Mutations in a minibinder against the small heat shock protein StHsp14.0

The target is StHsp14.0 from Sulfolobaceae: MYYLGKELQKRSEELSRGFYELVYPPVDMYEEGGYLVVVADLAGFNKEKIKARVSGQNELIIEAEREITEPGVKYLTQRPKYVRKVIRLPYNVAKDAEISGKYENGVLTIRIPIAGTSVIKIE

The starting design is a 68-residue minibinder: SMQEIMDSYNRMSNTLDYAEAVLQQLKDKKGNGREITDDDYSFFEEEILAPMAAKLFELMQLFRKAAQ

Predicted starting complex, target first:
């Protein structure tokens, strides 16, 4: 009987974690000062395990992984171990665009220059 | 007591069978280039995931009673 309970715990864990791995992380995307800015809530990951890249000139791919160990009887298991988010960008990124990223306080911020956009400062 | 355990186990197992099929449909949808909509998210979270902890706790309480 104990093993039947562990079976259901494992299935419940895989279901819940699988769903959140499918949809995580939440992402905002907006324009600021000639940059496209992408902000992702990605708390609890090691910076060294977070990867971001642009693929096909118009897709931003964010990947991250971590280890989670929570012993005992698990009733709710939603925290992703693996994240892969594909974000369709609203324009093609230049091949030599200087893209920057910052991971701070569990928030990943990626800044992508918008090609052909110039800000003319009026003094 | 054993009957209660098996009834609870079977209800949970049936719920998981349905839930796993829904998750697979969502995975297939995303794999075909379609987005997970707000309705997809709300349904899965509210109707499938939200009651899981209580159902599992109930089953584990039945196991605890049987061990006495």

The site runs along the target's N-terminal helical region, where Leu8, Leu15, Phe19, Tyr20 and Leu22 form a largely nonpolar surface alongside charged Arg11, and extends to a loop carrying Tyr75. Two binder helices cover it. All structures and outcomes here are computed by a structure prediction model, and none is measured in an experiment. Each mutant is made from the current lead, initially the starting design, and compared with it. Mutations always refer to the binder.

What does p.Tyr41Ile + p.Glu45Pro do in the binder's second helix, where Tyr41 rests against target Phe19, Tyr20 and Val23, and binder Glu45 hydrogen-bonds to that same Tyr20?

Result: The pair is predicted to be tolerated, with no gain, so the lead stays. Ile41 keeps target Phe19 and Val23, and Pro45 also meets Phe19. Neither reaches target Tyr20, a loss the new nonpolar contact may offset.

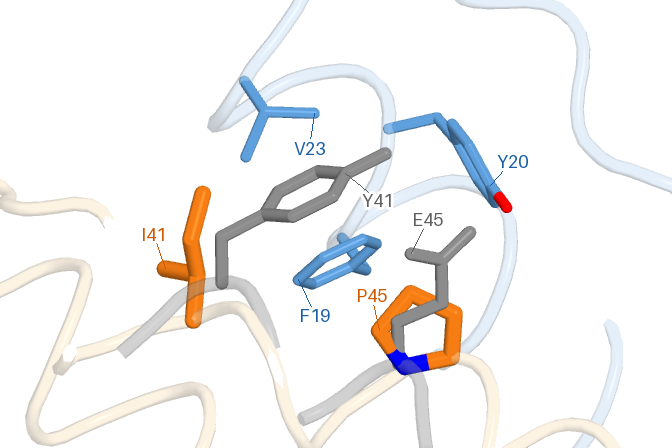
p.Tyr41Ile + p.Glu45Pro, with the old binder laid onto the new pose, old side chains in gray, new ones in orange, and target Phe19, Tyr20 and Val23 in blue. The close-ups each come from a single predicted structure, whose polar contacts are dashed; the description keeps to bonds found in a majority of the models.

How does p.Glu45Pro fare alone, replacing the glutamate that bonds to target Tyr20?

Result: It scores below the current lead, and no reliable complex is predicted. Proline cannot make that hydrogen bond and can strain a helix. Both drawbacks also applied in the previous mutant, so Ile41 appears to compensate, though how is unclear.

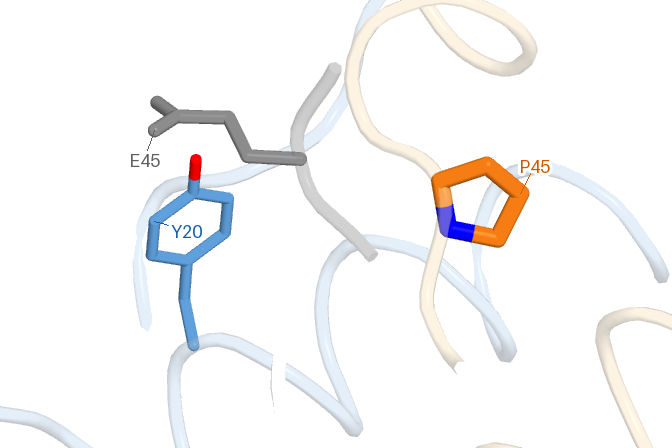
p.Glu45Pro laid onto the earlier design's pose, beside target Tyr20.

What happens with p.Leu49Val, at a second-helix leucine that sits among target Leu15, Ser16, Phe19 and Tyr20?

Result: This is a far poorer predicted binder, with no dependable pose. Valine is shorter and less suited to a helix, so it probably cannot fill the space in the middle of this nonpolar patch.

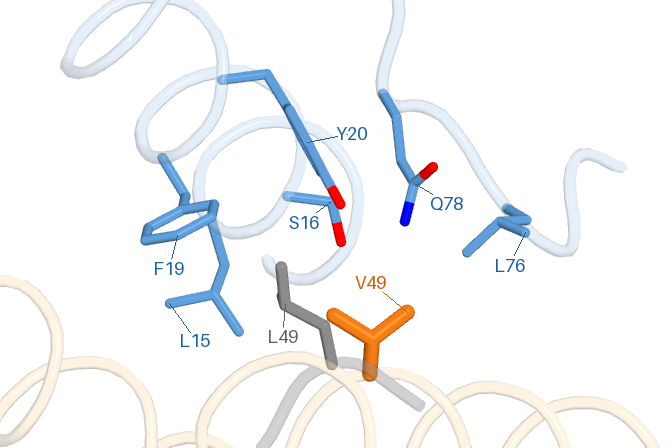
p.Leu49Val, with target residues including Leu15, Ser16, Phe19 and Tyr20.

In the binder's first helix, Leu16 lies against target Arg11. What is the effect of p.Leu16Tyr?

Result: The mutant scores about level with the current lead and is not kept. Tyrosine touches target Leu8, Arg11 and Ser12 and hydrogen-bonds to the Leu8 backbone. Elsewhere some contacts form, while binder Phe57 loses target Tyr75. There seems to be room for a ring here, without net benefit.

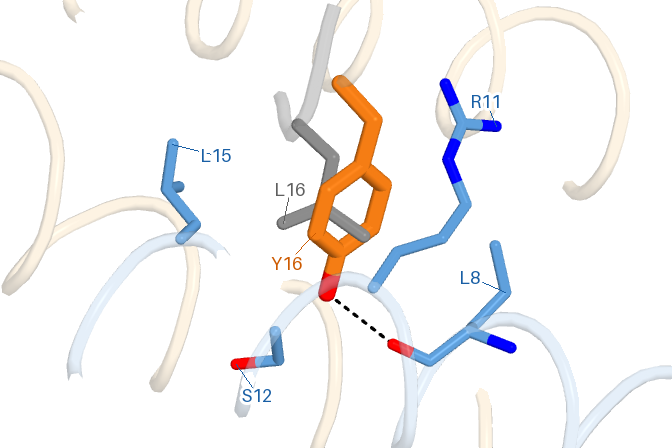
p.Leu16Tyr among target Leu8, Arg11, Ser12 and Leu15.

What about p.Met2Leu, where the start of the binder's first helix touches target Met1?

Result: It is predicted to be tolerated, leaving the lead unchanged. Leucine makes the same contact, suggesting that either nonpolar side chain serves at this edge of the site.

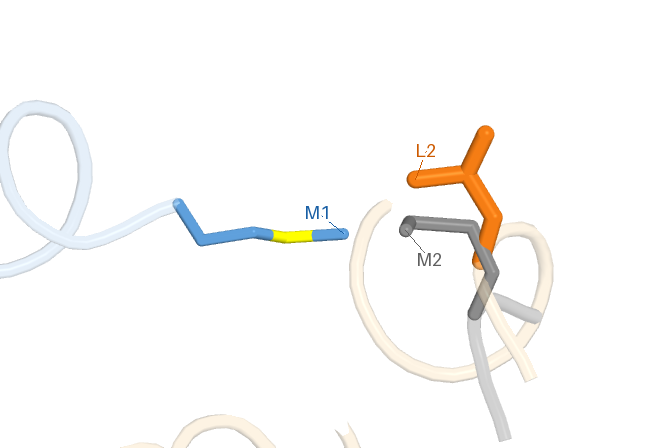
p.Met2Leu next to target Met1.

Binder Met2 touches target Met1, while binder Lys30 lies on target Leu22 and hydrogen-bonds to its backbone. How does p.Met2Ile + p.Lys30Phe compare?

Result: The combination is predicted to be damaging, and the binder's placement is uncertain. A phenylalanine side chain cannot make lysine's hydrogen bond, which is a plausible cost, but neither mutation is tested alone.

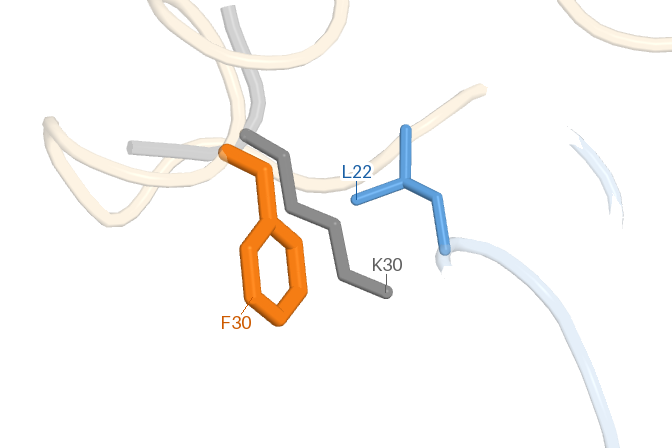
p.Lys30Phe beside target Leu22.

What follows from p.Ser13Trp + p.Lys27Glu, given that binder Ser13 hydrogen-bonds to target Arg11 and binder Lys27 leans on target Leu22?

Result: The mutant is a poorer predicted binder and gives no trustworthy pose. Tryptophan may crowd the arginine, or the charge reversal at position 27 may be unfavorable. The two effects cannot be separated.

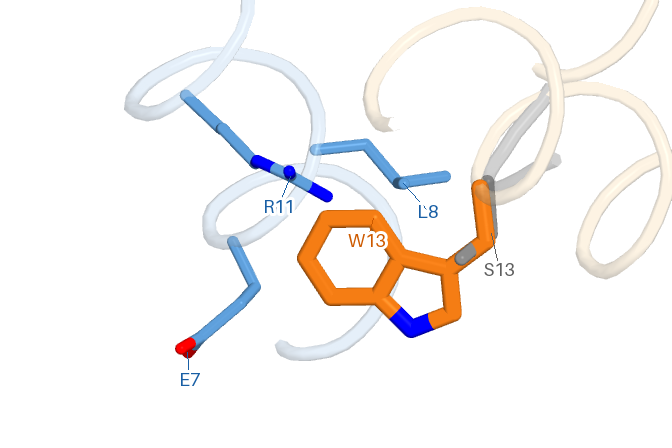
p.Ser13Trp with target Glu7, Leu8 and Arg11.

Near the end of the binder's second helix, Phe63 covers target Met1, Leu4 and Gly5. What does p.Phe63Leu change?

Result: Predicted binding is about the same, and the lead stands. Leucine reaches only target Met1, so the ring's packing against Leu4 and Gly5 seems to contribute little.

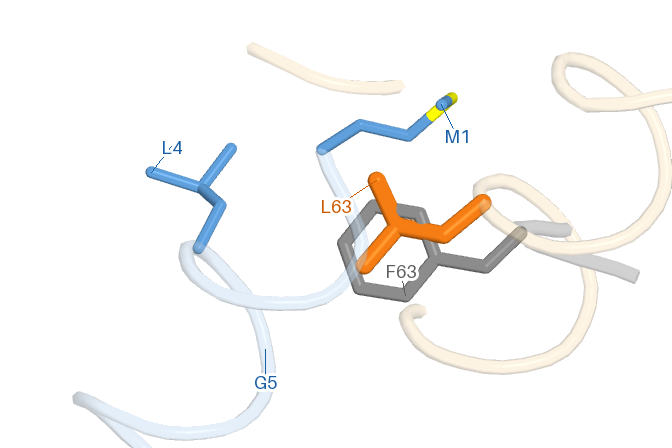
p.Phe63Leu near target Met1, Leu4 and Gly5.

How does the design respond to p.Met12Leu, at a first-helix methionine in contact with target Leu8?

Result: It scores roughly even with the current lead, which stays. Leucine preserves the contact, as suits a swap between similarly sized nonpolar residues, and binder Ala53 picks up target Leu76.

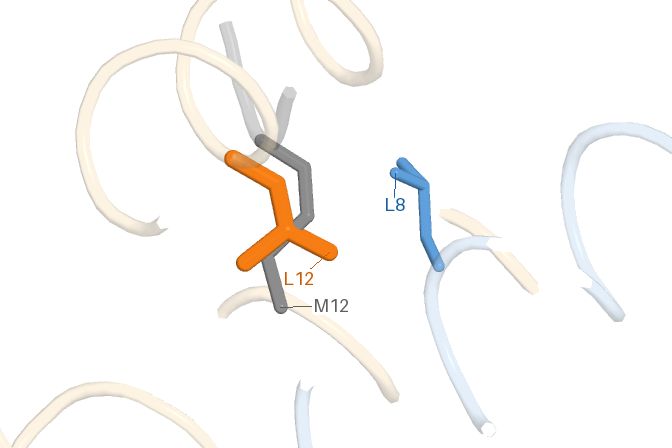
p.Met12Leu beside target Leu8.

What comes of p.Tyr41Trp, at the tyrosine that meets target Phe19, Tyr20 and Val23?

Result: The mutation is predicted to be severely damaging, and its contacts cannot be assigned reliably. Since the smaller isoleucine is accepted here alongside Pro45, tryptophan may simply be too bulky.

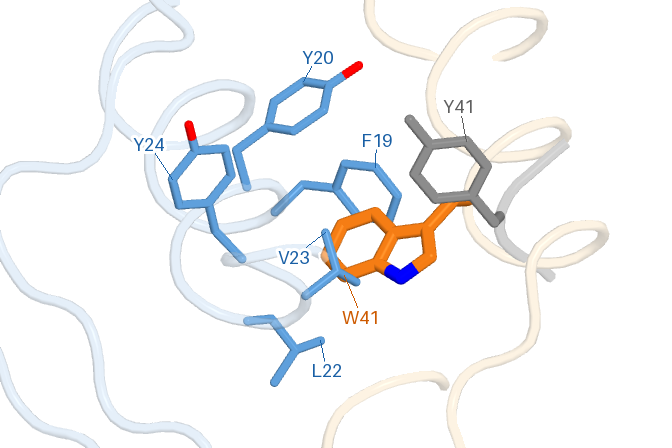
p.Tyr41Trp laid onto the earlier design's pose, with target Phe19, Tyr20, Leu22, Val23 and Tyr24.

Binder Lys27 contacts target Leu22, and binder Ala53 contacts target Tyr75. Where does p.Lys27Val + p.Ala53Val rank?

Result: It scores far below the current lead, with no credible pose. Each helix receives a residue that branches close to the backbone, which may destabilize it, and Val53 could crowd the target loop. Either mutation or both could be responsible.

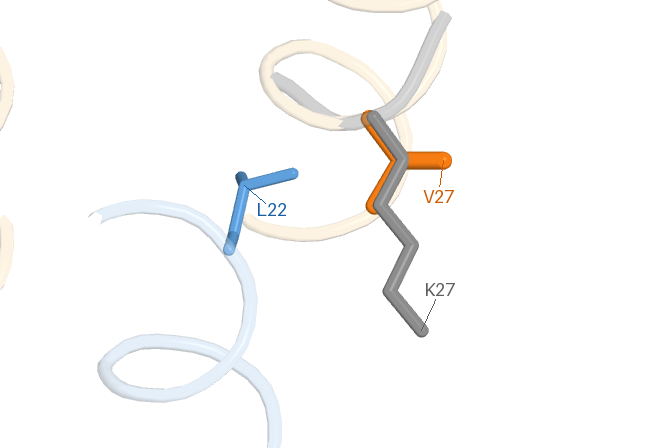
p.Lys27Val laid onto the earlier design's pose, near target Leu22.

What does p.Phe63Glu do, putting an acidic side chain where the ring lies over target Met1, Leu4 and Gly5?

Result: This is a far better predicted binder and becomes the current lead. Glu63 hydrogen-bonds to the backbone of target Leu4 and Gly5 and still touches Leu4. Binder Met2 loses target Met1, and binder Leu49 loses target Leu15. Backbone NH groups near the start of a helix often lack partners, so the carboxylate probably caps the target helix, which neither phenylalanine nor leucine can do.

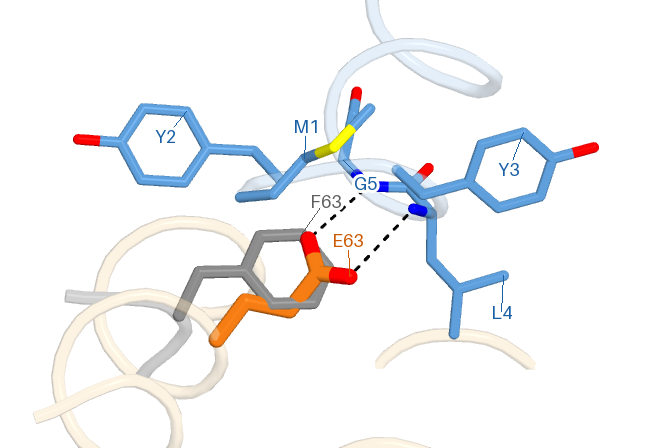
p.Phe63Glu with target residues Met1 through Gly5.

In this lead, binder Leu16 touches target Leu8 and Arg11. What happens with p.Leu16Gln?

Result: The mutant scores far below the current lead. Glutamine hydrogen-bonds to target Arg11, Ser12 and the Leu8 backbone, but gives up packing against Leu8, and binder Phe44 loses target Leu15. Given that tyrosine was tolerated earlier, the position seems to need nonpolar bulk. The new bonds may not repay the cost of taking an amide out of water.

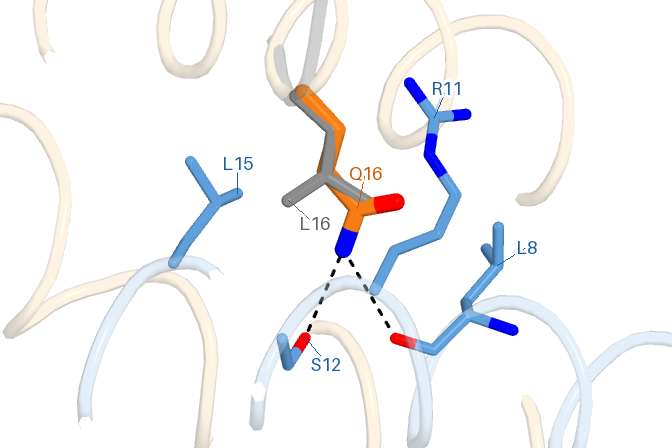
p.Leu16Gln among target Leu8, Arg11, Ser12 and Leu15.

How does p.Phe44Ile fare, at a second-helix ring that spans target Leu15 and Phe19?

Result: It is predicted to be damaging. Isoleucine retains only target Phe19. Neighboring contacts shift too: binder Ala19 and Leu23 lose target Leu15, although binder Leu16 gains it. The ring's reach probably helps organize the packing around that target leucine.

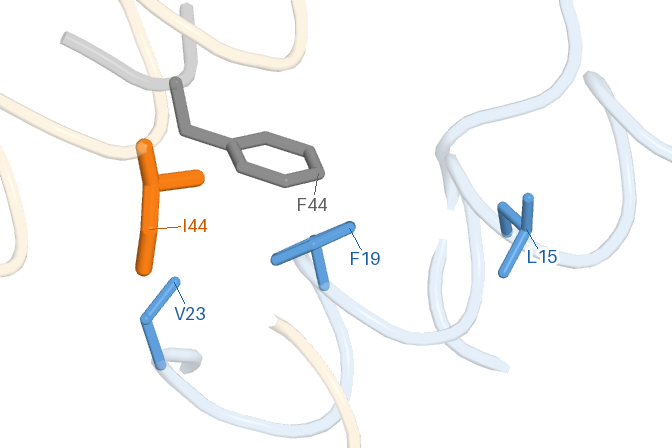
p.Phe44Ile with target Leu15, Phe19 and Val23.

With Glu63 in the binder, what is the effect of p.Met12Leu, at the methionine still resting on target Leu8?

Result: Here it is predicted to be advantageous, and it is carried forward. Leu12 keeps target Leu8, while binder Phe57 gains target Leu76 and binder Arg64 hydrogen-bonds to target Tyr75. The local contact does not explain why a previously neutral mutation now helps, though the distant changes suggest a small shift in how the binder sits.

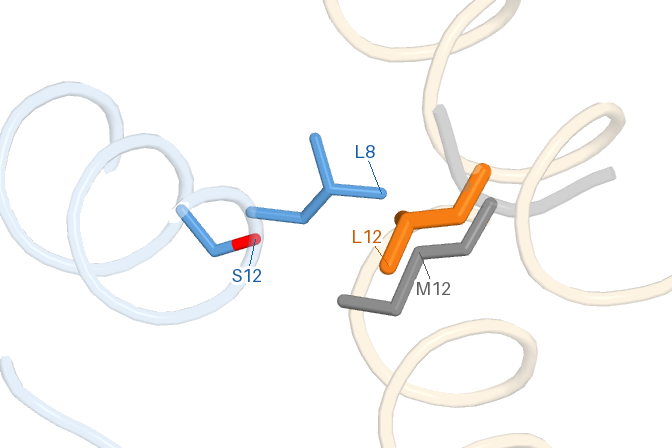
p.Met12Leu with target Leu8 and Ser12.

Binder Ala19 touches target Leu15, and binder Leu23, a helical turn away, touches target Leu15 and Phe19. What does p.Ala19Gly + p.Leu23Phe bring?

Result: The pair scores above the current lead and replaces it. Gly19 only grazes target Leu15, while Phe23 spreads across target Leu15, Gly18, Phe19 and Leu22. The ring likely uses the open space over the target glycine, and losing the alanine methyl may give it room, but neither mutation can be credited alone.

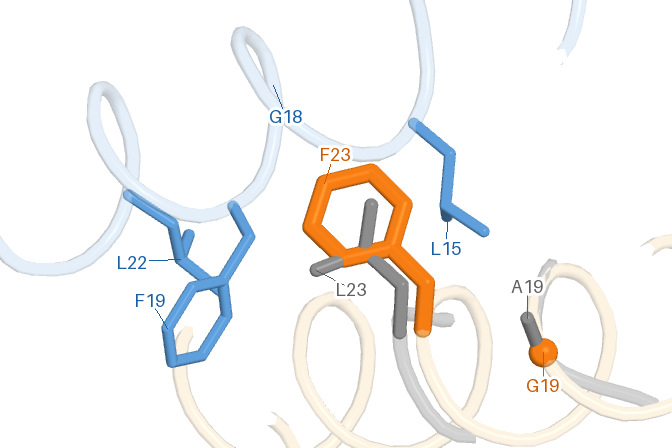
p.Ala19Gly + p.Leu23Phe with target Leu15, Gly18, Phe19 and Leu22.

How does p.Leu12Phe + p.Leu56Gly compare, where binder Leu12 meets target Leu8 and binder Leu56 meets target Gln9?

Result: The mutations are predicted to be tolerated, without displacing the lead. Phe12 touches target Leu8 and Ser12, whereas Gly56 has almost no contact with target Gln9. A gain at one position may balance a loss at the other.

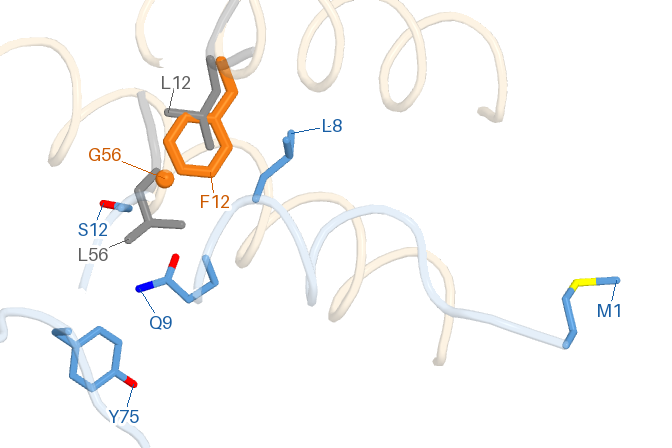
p.Leu12Phe + p.Leu56Gly, with target residues including Leu8, Gln9 and Ser12.

The best design carries p.Met12Leu + p.Ala19Gly + p.Leu23Phe + p.Phe63Glu. It is a far better predicted binder than the start, with a confidently modelled interface, and its sequence is: SMQEIMDSYNRLSNTLDYGEAVFQQLKDKKGNGREITDDDYSFFEEEILAPMAAKLFELMQLERKAAQ

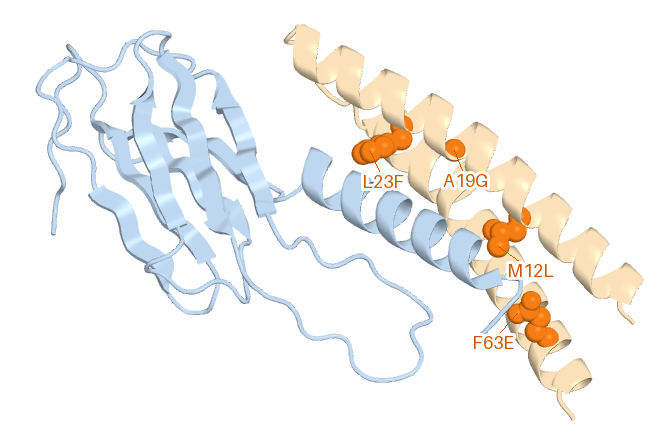
The whole final complex, with the target pale blue, the binder pale orange, and side chains that differ from the start as orange spheres.

What does this target want from a binder? The predictions favor close nonpolar packing along the target helix. Around target Leu15 and Phe19, that means binder Phe44 and Leu49, with Phe23 paired with Gly19, and a side chain no larger than tyrosine at position 41. Near target Leu8, they favor leucine at binder position 12, once Glu63 is present, and nonpolar bulk at position 16.

Polar groups are favored around that core. The clearest single gain comes from glutamate at binder position 63, which bonds to the backbone of target Gly5 in the final model. Binder Asp17 and Glu20 form salt bridges with target Arg11, though no mutant tests them, and binder Glu45 and Lys30 hydrogen-bond to target Tyr20 and the Leu22 backbone, respectively.

In the binder, the predictions disfavor smaller branched residues at 44 and 49, glutamine at 16, tryptophan at 41, and proline at 45 without Ile41. They also disfavor the tested pairs that replace Lys27 or Lys30, although the responsible mutation in each is unknown.